Designing a minibinder against a YiiD C-terminal domain-containing protein from Actinomycetota

Target sequence: MENMPTQVPMVGTLNIEYLELNADHALLRMPDQPEYHNHIGGIHAGAMFTLAETASGAIVLAEFGDKFDRVVPLAVQATIRYLKVAMGPLTAEATMNATVDEVLADLESGTRPEFTVDVAIRDESGTQTGAMTIIWTLKRLKK

Starting binder sequence: MKIYDLKINGIPVKVIIDPDDKTVTFEFEDDDLPDMRQFHDVVAKIHGALDPDIYEVQLSSNN

Folding the sequences together gives this model.
Amino acid sequence: MENMPTQVPMVGTLNIEYLELNADHALLRMPDQPEYHNHIGGIHAGAMFTLAETASGAIVLAEFGDKFDRVVPLAVQATIRYLKVAMGPLTAEATMNATVDEVLADLESGTRPEFTVDVAIRDESGTQTGAMTIIWTLKRLKK
Amino acid sequence: MKIYDLKINGIPVKVIIDPDDKTVTFEFEDDDLPDMRQFHDVVAKIHGALDPDIYEVQLSSNN
């Protein structure tokens, strides 16, 4: 077993459910849990970040997981915007803004590829409470 | 706006906390980019270490 920390983080800690996972799209849900509330009953910033990061990681794993013996995804930058205080169960919808073929073509050309995953965090009413953008790259595992 | 240049788990990271934009940004160095597990661990530690500053950003959207 290679020492690649590419497995999805401890999703069970936040009781995250995978509702949809396919090419370039993931939809995850985090139930409302008192343990993750801030002082005003909203969802703690760290829990919101973890939900969004898990959604992004799910796409990366789904699209590139069968190639992890040859490439490793690396995080370049992540930005999260807290749009509203988040209440109740949350969903995270992640979208990859490039195709796998485009990313792999860049890698084969000798250029360091970059692709973004955008995550929208919404409450039960459909209101967006947060937004995250993660910039990923791939590094070849060789030598 | 607050900018922290940190080294967490041996990985350099710049953390930009902007209450006006309501954002927190994690920027990594090109020669020391974290993999998925390292990224999770580093960000988790930063949320613990900078909790008051990040909490303030989260609450700035509150009335």
């Amino acid at each position: 077993m290679e020492n690649m920390p590419t497995q999805v983080p401890m999703v069970g800690t936040l009781n995250i459910e995978y509702l949809e996972l396919n090419a370039d799209h993931a939809l995850l849900r985090m139930p409302d849990q008192p343990e993750y509330h801030n002082h005003i009953g909203g969802i703690h910033a760290g829990a919101m970040f973890t939900l969004a990061e898990t959604a992004s990681g799910a796409i990366v794993l789904a699209e590139f997981g069968d190639k992890f013996d040859r490439v490793v995804p690396l995080a370049v930058q992540a930005t999260i915007r807290y749009l509203k205080v988040a209440m109740g169960p949350l969903t995270a919808e992640a979208t990859m803004n490039a195709t796998v073929d485009e990313v792999l073509a860049d890698l084969e050309s000798g250029t360091r590829p970059e692709f973004t995953v955008d995550v929208a965090i919404r409450d039960e009413s459909g209101t967006q409470t947060g937004a995250m953008t993660i910039i990923w790259t791939l590094k070849r595992l060789k030598k | 706006m607050k900018i922290y240049d940190l080294k967490i788990n041996g990985i350099p990271v710049k953390v930009i906390i902007d209450p006006d934009d309501k954002t927190v940004t994690f920027e990594f160095e090109d020669d020391d980019l974290p993999d998925m597990r390292q990224f999770h661990d580093v960000v988790a530690k930063i949320h613990g270490a900078l909790d008051p500053d990040i909490y303030e950003v989260q609450l700035s959207s509150n009335n």

All structures and binding effects described here are computer predictions, not measurements.

Round 1 puts histidine in place of Leu33, phenylalanine in place of Pro34 and aspartate in place of Asn62. In the starting binder, loop residue Leu33 lies against target Leu74 and Val76, Pro34 makes a backbone hydrogen bond with target Ala75, and Asn62 touches target Val85. The variant underperforms in silico by a wide margin and is dropped. His33 finds no lasting partner, Phe34 touches Leu74 but loses the Ala75 bond, and Asp62 still reaches Val85. Binder Met36 and Phe39 also lose some packing. A disturbed loop is the likely cause, though no swap is tested alone.

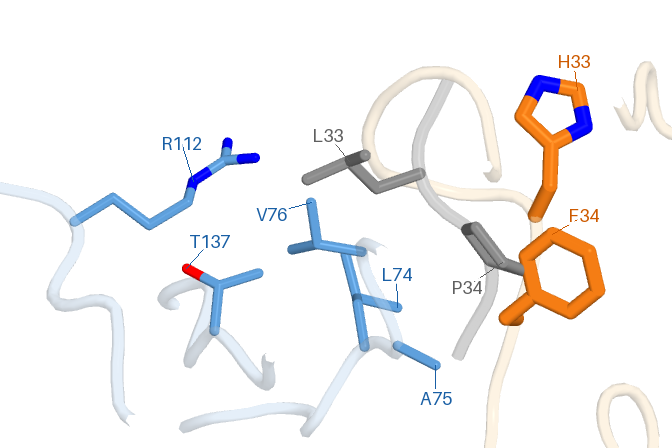
Phe34 and His33 near target Leu74, Ala75 and Val76, with old side chains gray, new ones orange and target residues blue. Dashes in these pictures mark polar contacts in a single prediction; the text goes by what most predictions agree on, which may be fewer bonds.

Round 2 tries threonine in place of Asp35, a binder loop residue that only grazes target Val72, Pro73 and Leu74. Predicted binding is essentially unchanged, so Asp35 stays. Threonine is just as loosely engaged, suggesting that the charge here matters little.

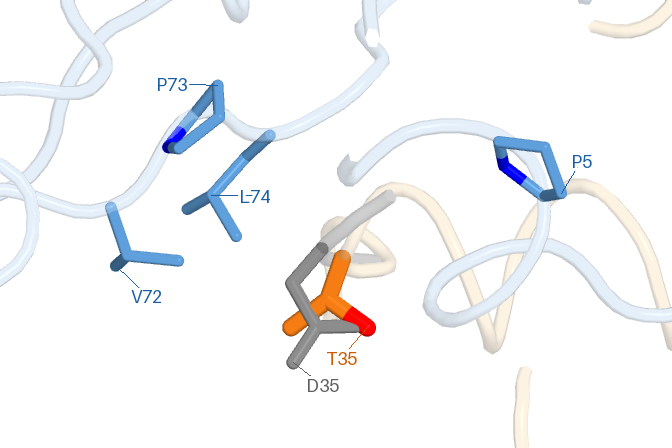
Threonine in place of Asp35, beside target Val72, Pro73 and Leu74.

Round 3 tests tyrosine in place of Glu27, which rests against target Gln77 from the binder's third strand. The variant ties with the baseline in silico and is not kept. Tyr27 leans on the same glutamine, and its larger ring finds no additional partner.

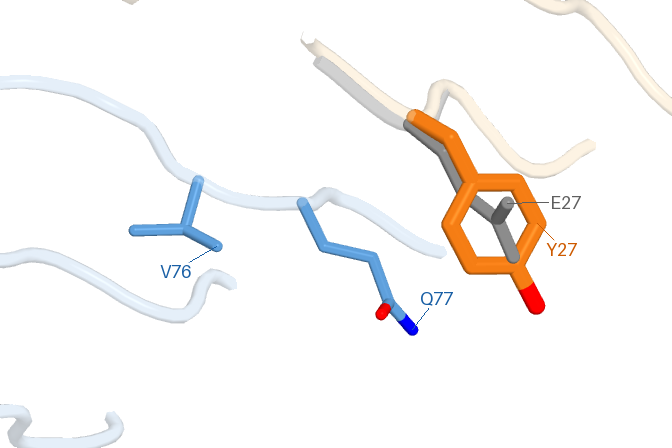
Tyrosine in place of Glu27, near target Val76 and Gln77.

Round 4 combines lysine in place of Glu27, leucine in place of Met36 and glutamate in place of Tyr55. Glu27 touches target Gln77. On the binder's helix, Met36 sits among target Gly57, Val60, Pro73 and Trp136, while Tyr55 meets target Asn38 and His39. Predicted binding holds level, and the baseline stands. Lys27 keeps Gln77, Leu36 trades Pro73 for Leu61, and Glu55 retains only Asn38. Leucine appears able to fill much the same hydrophobic space as methionine, although opposing effects could be canceling.

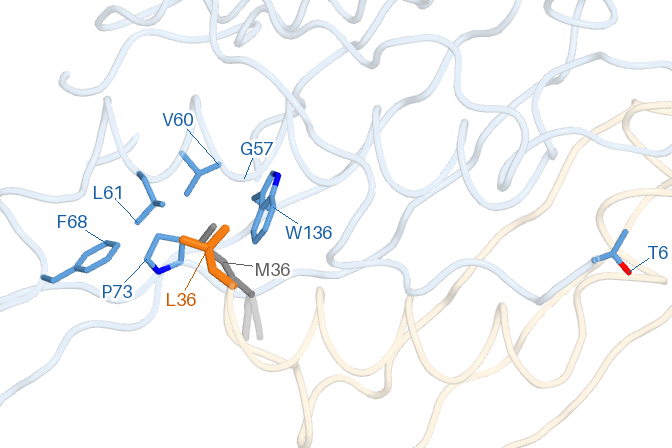
Leucine in place of Met36, among target Gly57, Val60, Leu61, Pro73 and Trp136.

Round 5 places asparagine in place of Gln38, a binder helix residue with no persistent target contact. The swap makes no real difference in silico and is set aside. The shorter amide also stays clear of the target, which probably explains the tie.

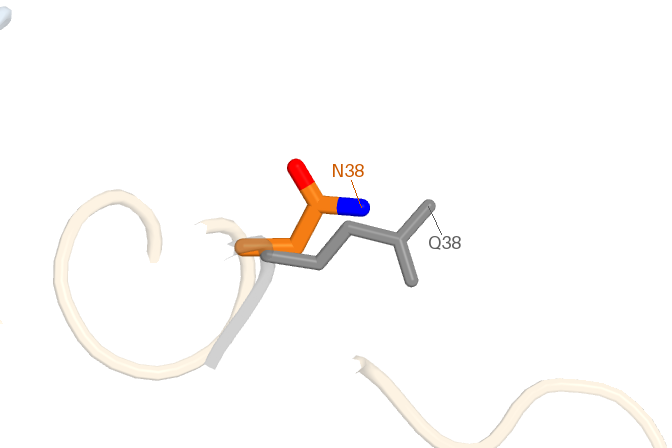
Asparagine in place of Gln38, with no target residue near enough to draw.

Round 6 alters the binder's helix with threonine in place of Val43, tyrosine in place of Asp51 and glutamate in place of Tyr55. Val43 touches target Phe49, Asp51 hydrogen-bonds to target His44, and Tyr55 lies against target Asn38 and His39. This variant is predicted to bind more tightly and becomes the baseline.

Thr43 keeps the Phe49 contact, while Tyr51 merely brushes Asn38. Glu55 now settles against His44 and hydrogen-bonds to the backbone of target Ala45, and binder Leu59 reaches His39. A carboxylate is a good acceptor for a backbone NH, which may account for the gain. Yet Glu55 lacked this bond in round 4, so it may depend on the accompanying swaps, perhaps on Asp51 vacating the space by His44.

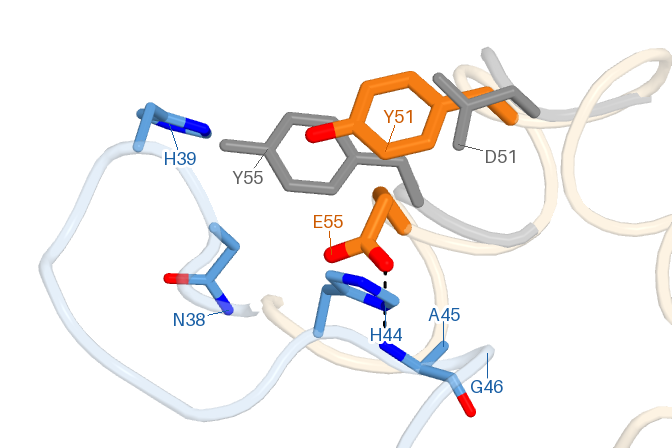
Glu55 and Tyr51 in place of tyrosine and aspartate, near target Asn38, His44 and Ala45.

Round 7 introduces threonine in place of Val24, a binder strand residue whose backbone pairs with target Ile80. Predicted binding stays about even, and valine remains. Thr24 preserves the pairing, as might be expected from a similarly branched residue that suits strands. Added contacts elsewhere, including binder Glu55 with target Asn38, bring no evident benefit.

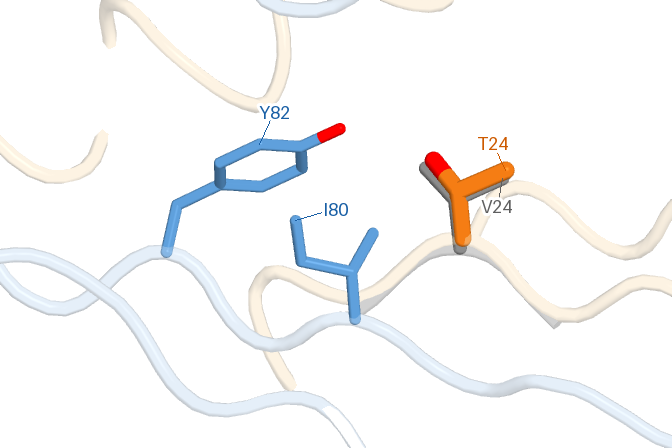
Threonine in place of Val24, beside target Ile80 and Tyr82.

Round 8 tries tyrosine in place of Gln58 on the binder's helix. The glutamine hydrogen-bonds to target Asn38 and the backbones of Ile43 and Ala45, and touches target His44, Ala45 and Tyr82. The variant outperforms the baseline in silico and replaces it.

Tyr58 hydrogen-bonds to the backbones of target Ile43 and Ala86. It keeps the packing against His44, Ala45 and Tyr82 and extends it to Ile43, Met48 and Val85. Nearby, binder Glu55 bonds to Asn38, and Leu59 gains Val85 while leaving His39. The gain belongs to this single swap, probably because the ring fills a largely hydrophobic pocket while the hydroxyl satisfies backbone groups in the surrounding loops.

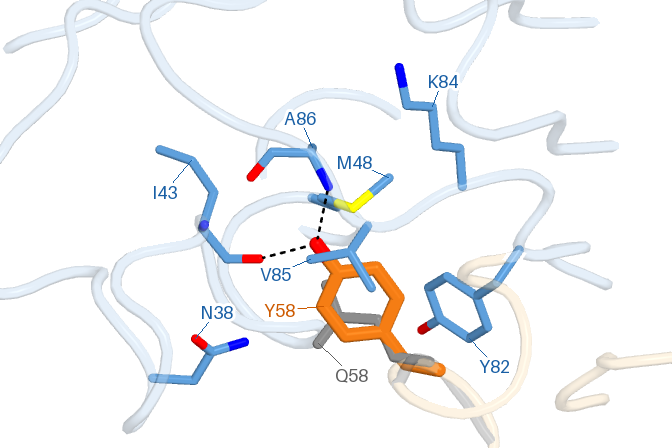
Tyrosine in place of Gln58, among target Ile43, Met48, Tyr82, Val85 and Ala86.

Round 9 puts glutamine in place of Glu27, the binder's neighbor to target Gln77. The two designs are on a par in silico, so glutamate stays. Gln27 adds a hydrogen bond to Gln77, but such a bond may offer little over bonding to water.

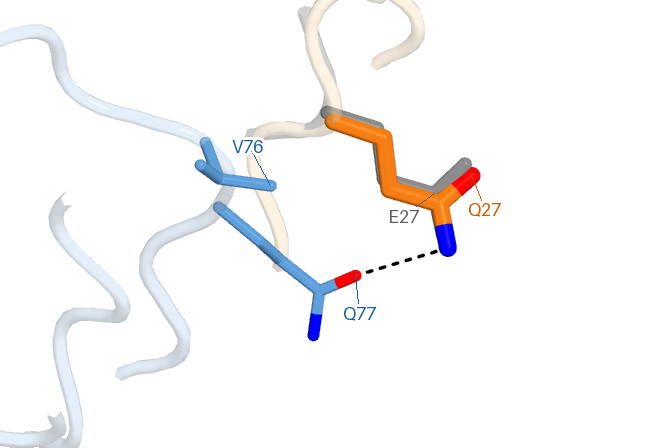
Glutamine in place of Glu27, near target Val76 and Gln77.

Round 10 brings serine in place of Asp30, arginine in place of Tyr58 and phenylalanine in place of Leu59. Binder loop residue Asp30 forms a salt bridge with target Arg112, Tyr58 fills its pocket, and Leu59 touches target Ile40 and Val85. The variant is predicted to bind more weakly and is discarded. Ser30 loses the bridge. Arg58 keeps the Ile43 backbone bond and contact with Ala45 and Tyr82, but gives up Met48, Val85 and the Ala86 bond. Phe59 has the same partners as leucine, so the lost bridge and the poorer pocket fit are the likelier causes.

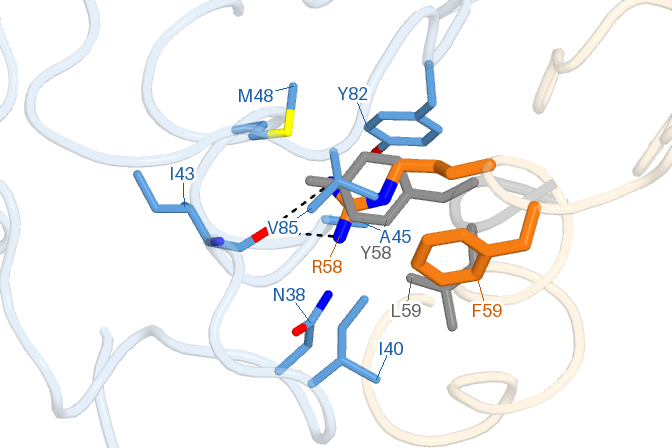
Arg58 and Phe59 in place of tyrosine and leucine, near target Ile40, Ile43, Tyr82 and Val85.

Round 11 tests serine in place of Ala44, a binder helix residue that just skims target Met10. Predicted binding hardly moves, and alanine is retained. Ser44 holds no lasting contact, so that faint touch seems dispensable.

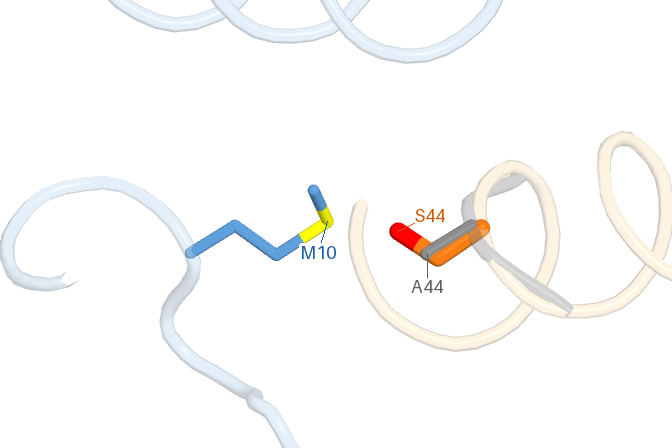
Serine in place of Ala44, near target Met10.

Round 12 uses glutamate in place of Asp21, a binder loop residue with a backbone hydrogen bond to target Arg81. The variant matches the baseline in silico and is not adopted. Glu21 makes only glancing contact with the arginine, suggesting that this bond at the edge of the interface contributes little.

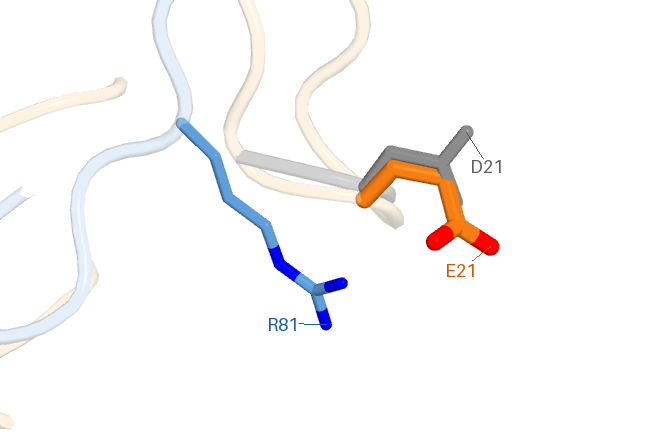
Glutamate in place of Asp21, beside target Arg81.

Round 13 joins arginine in place of Lys22, tryptophan in place of Phe39 and alanine in place of Tyr58. On the binder's strand, Lys22 pairs with the backbone of target Tyr82. On its helix, Phe39 nestles among target Phe49, Glu53, Ala75, Ala78 and Ile134, and Tyr58 occupies the pocket by target Met48. The combination underperforms in silico, leaving the baseline intact. Arg22 adds bonds to the backbones of Tyr82 and Leu83, and Trp39 loses only Ile134. Ala58 keeps just Ala45 and Tyr82, with no hydrogen bonds. The emptied pocket is the most plausible cause, though the other swaps may contribute.

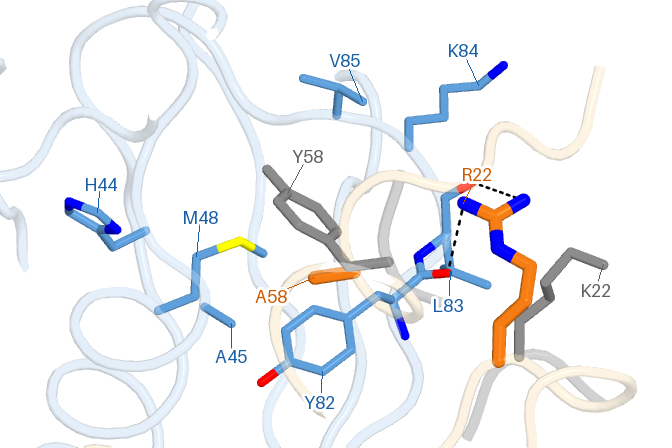
Ala58 and Arg22 in place of tyrosine and lysine, near target Ala45, Met48, Tyr82 and Leu83.

Round 14 tries leucine in place of Phe39 alone, removing the binder ring that touches target Phe49, Glu53, Ala75, Ala78 and Ile134. Predicted binding is about the same, and phenylalanine stays. Leu39 touches only Ala75 and target Trp136. The contacts do not explain why so much packing can go without cost, but a ring is apparently not required.

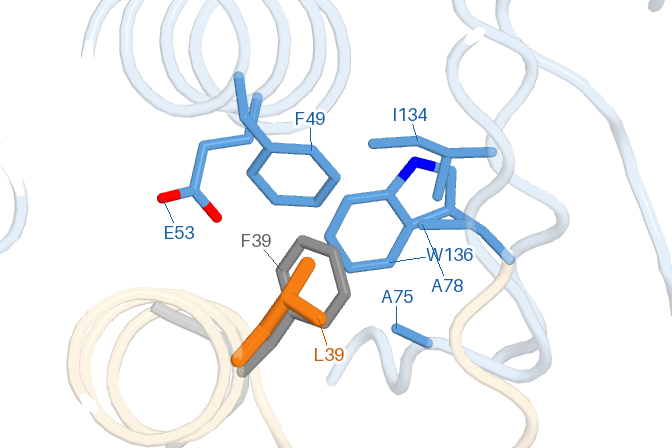
Leucine in place of Phe39, among target Phe49, Ala75, Ile134 and Trp136.

Round 15 combines arginine in place of Thr23, isoleucine in place of Phe39 and arginine in place of Ser61. Binder strand residue Thr23 lies against target Thr79, Ile80 and Arg81, Phe39 sits in the patch around target Ala75, and Ser61, late in the helix, touches target Tyr82 and Leu83. Weaker binding is predicted, and the swaps are dropped. Arg23 loses Ile80, Ile39 keeps only Glu53 and Ala75, and Arg61 leaves the target. Binder Leu59 and Asn62 also let go of Val85. Since leucine was tolerated at 39, the loosened helix end may be responsible, but isoleucine's branching or a positive charge beside Arg81 could also hurt.

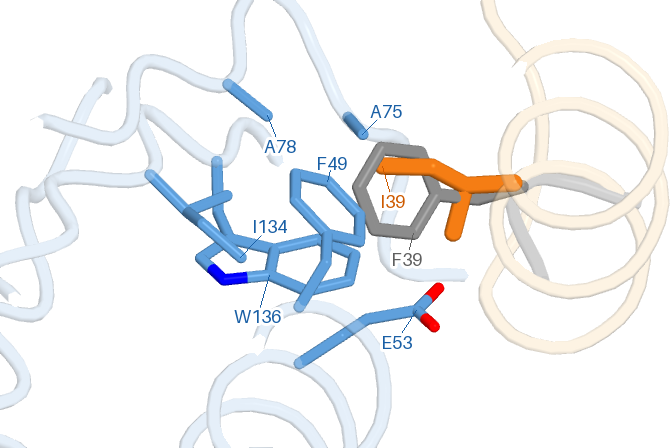
Isoleucine in place of Phe39, near target Phe49, Glu53 and Ala75.

Round 16 puts glutamine in place of Glu55, the binder residue that rests on target His44 and hydrogen-bonds to Asn38 and the Ala45 backbone. The variant underperforms in silico, so glutamate stays. Gln55 only brushes those residues, and binder Leu59 loses target Val85. Because the two side chains are nearly the same size, the carboxylate itself is probably what holds this site.

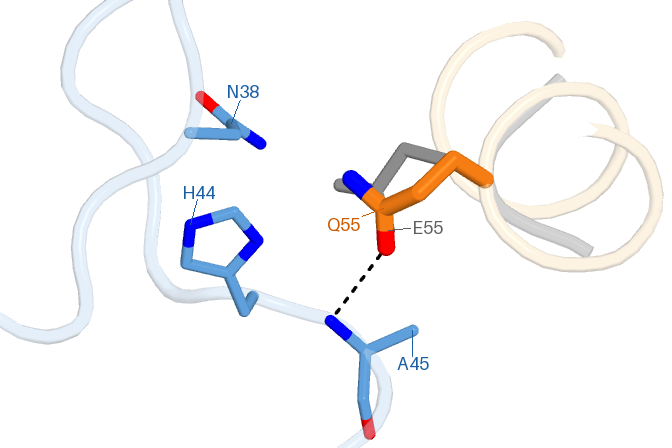
Glutamine in place of Glu55, near target Asn38, His44 and Ala45.

The best design is the round 8 baseline, which carries Thr43, Tyr51, Glu55 and Tyr58. It has a confidently modeled interface and is predicted to bind more tightly than the starting binder.

Its sequence: MKIYDLKINGIPVKVIIDPDDKTVTFEFEDDDLPDMRQFHDVTAKIHGALYPDIEEVYLSSNN

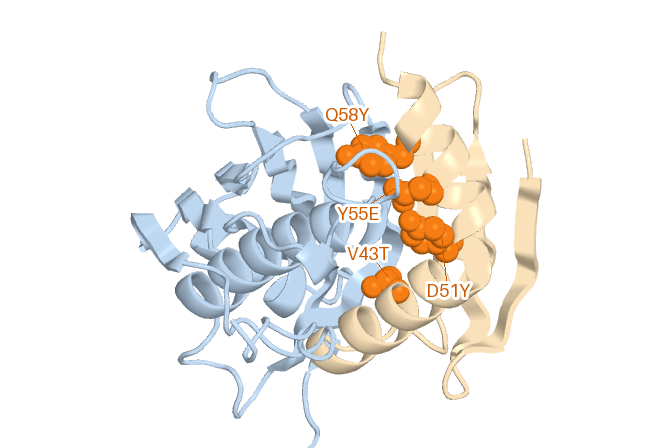
The whole final complex, with the target pale blue, the binder pale orange and the changed side chains as orange spheres.

The predictions favor a binder that pairs a strand with the backbones of target Val76, Ala78, Ile80 and Tyr82 and lays a helix across target Phe49 and Glu53. The clearest preferences are tyrosine at binder position 58, filling the pocket by target Ile43, Met48, Tyr82 and Val85 while bonding to its rim, and glutamate at 55, accepting hydrogen bonds from target Asn38 and Ala45. Binder positions 36 and 39 sit in hydrophobic surroundings and appear to accept leucine, while the swaps tried at 21, 24, 27, 35, 38 and 44 change little.

The predictions argue against neutralizing Glu55. Less firmly, since these swaps came in groups, they disfavor arginine or alanine at 58, arginine at 23 or 61, breaking the salt bridge from Asp30 to target Arg112, and above all disturbing Leu33 and Pro34, which hold the binder's loop against target Leu74, Ala75 and Val76.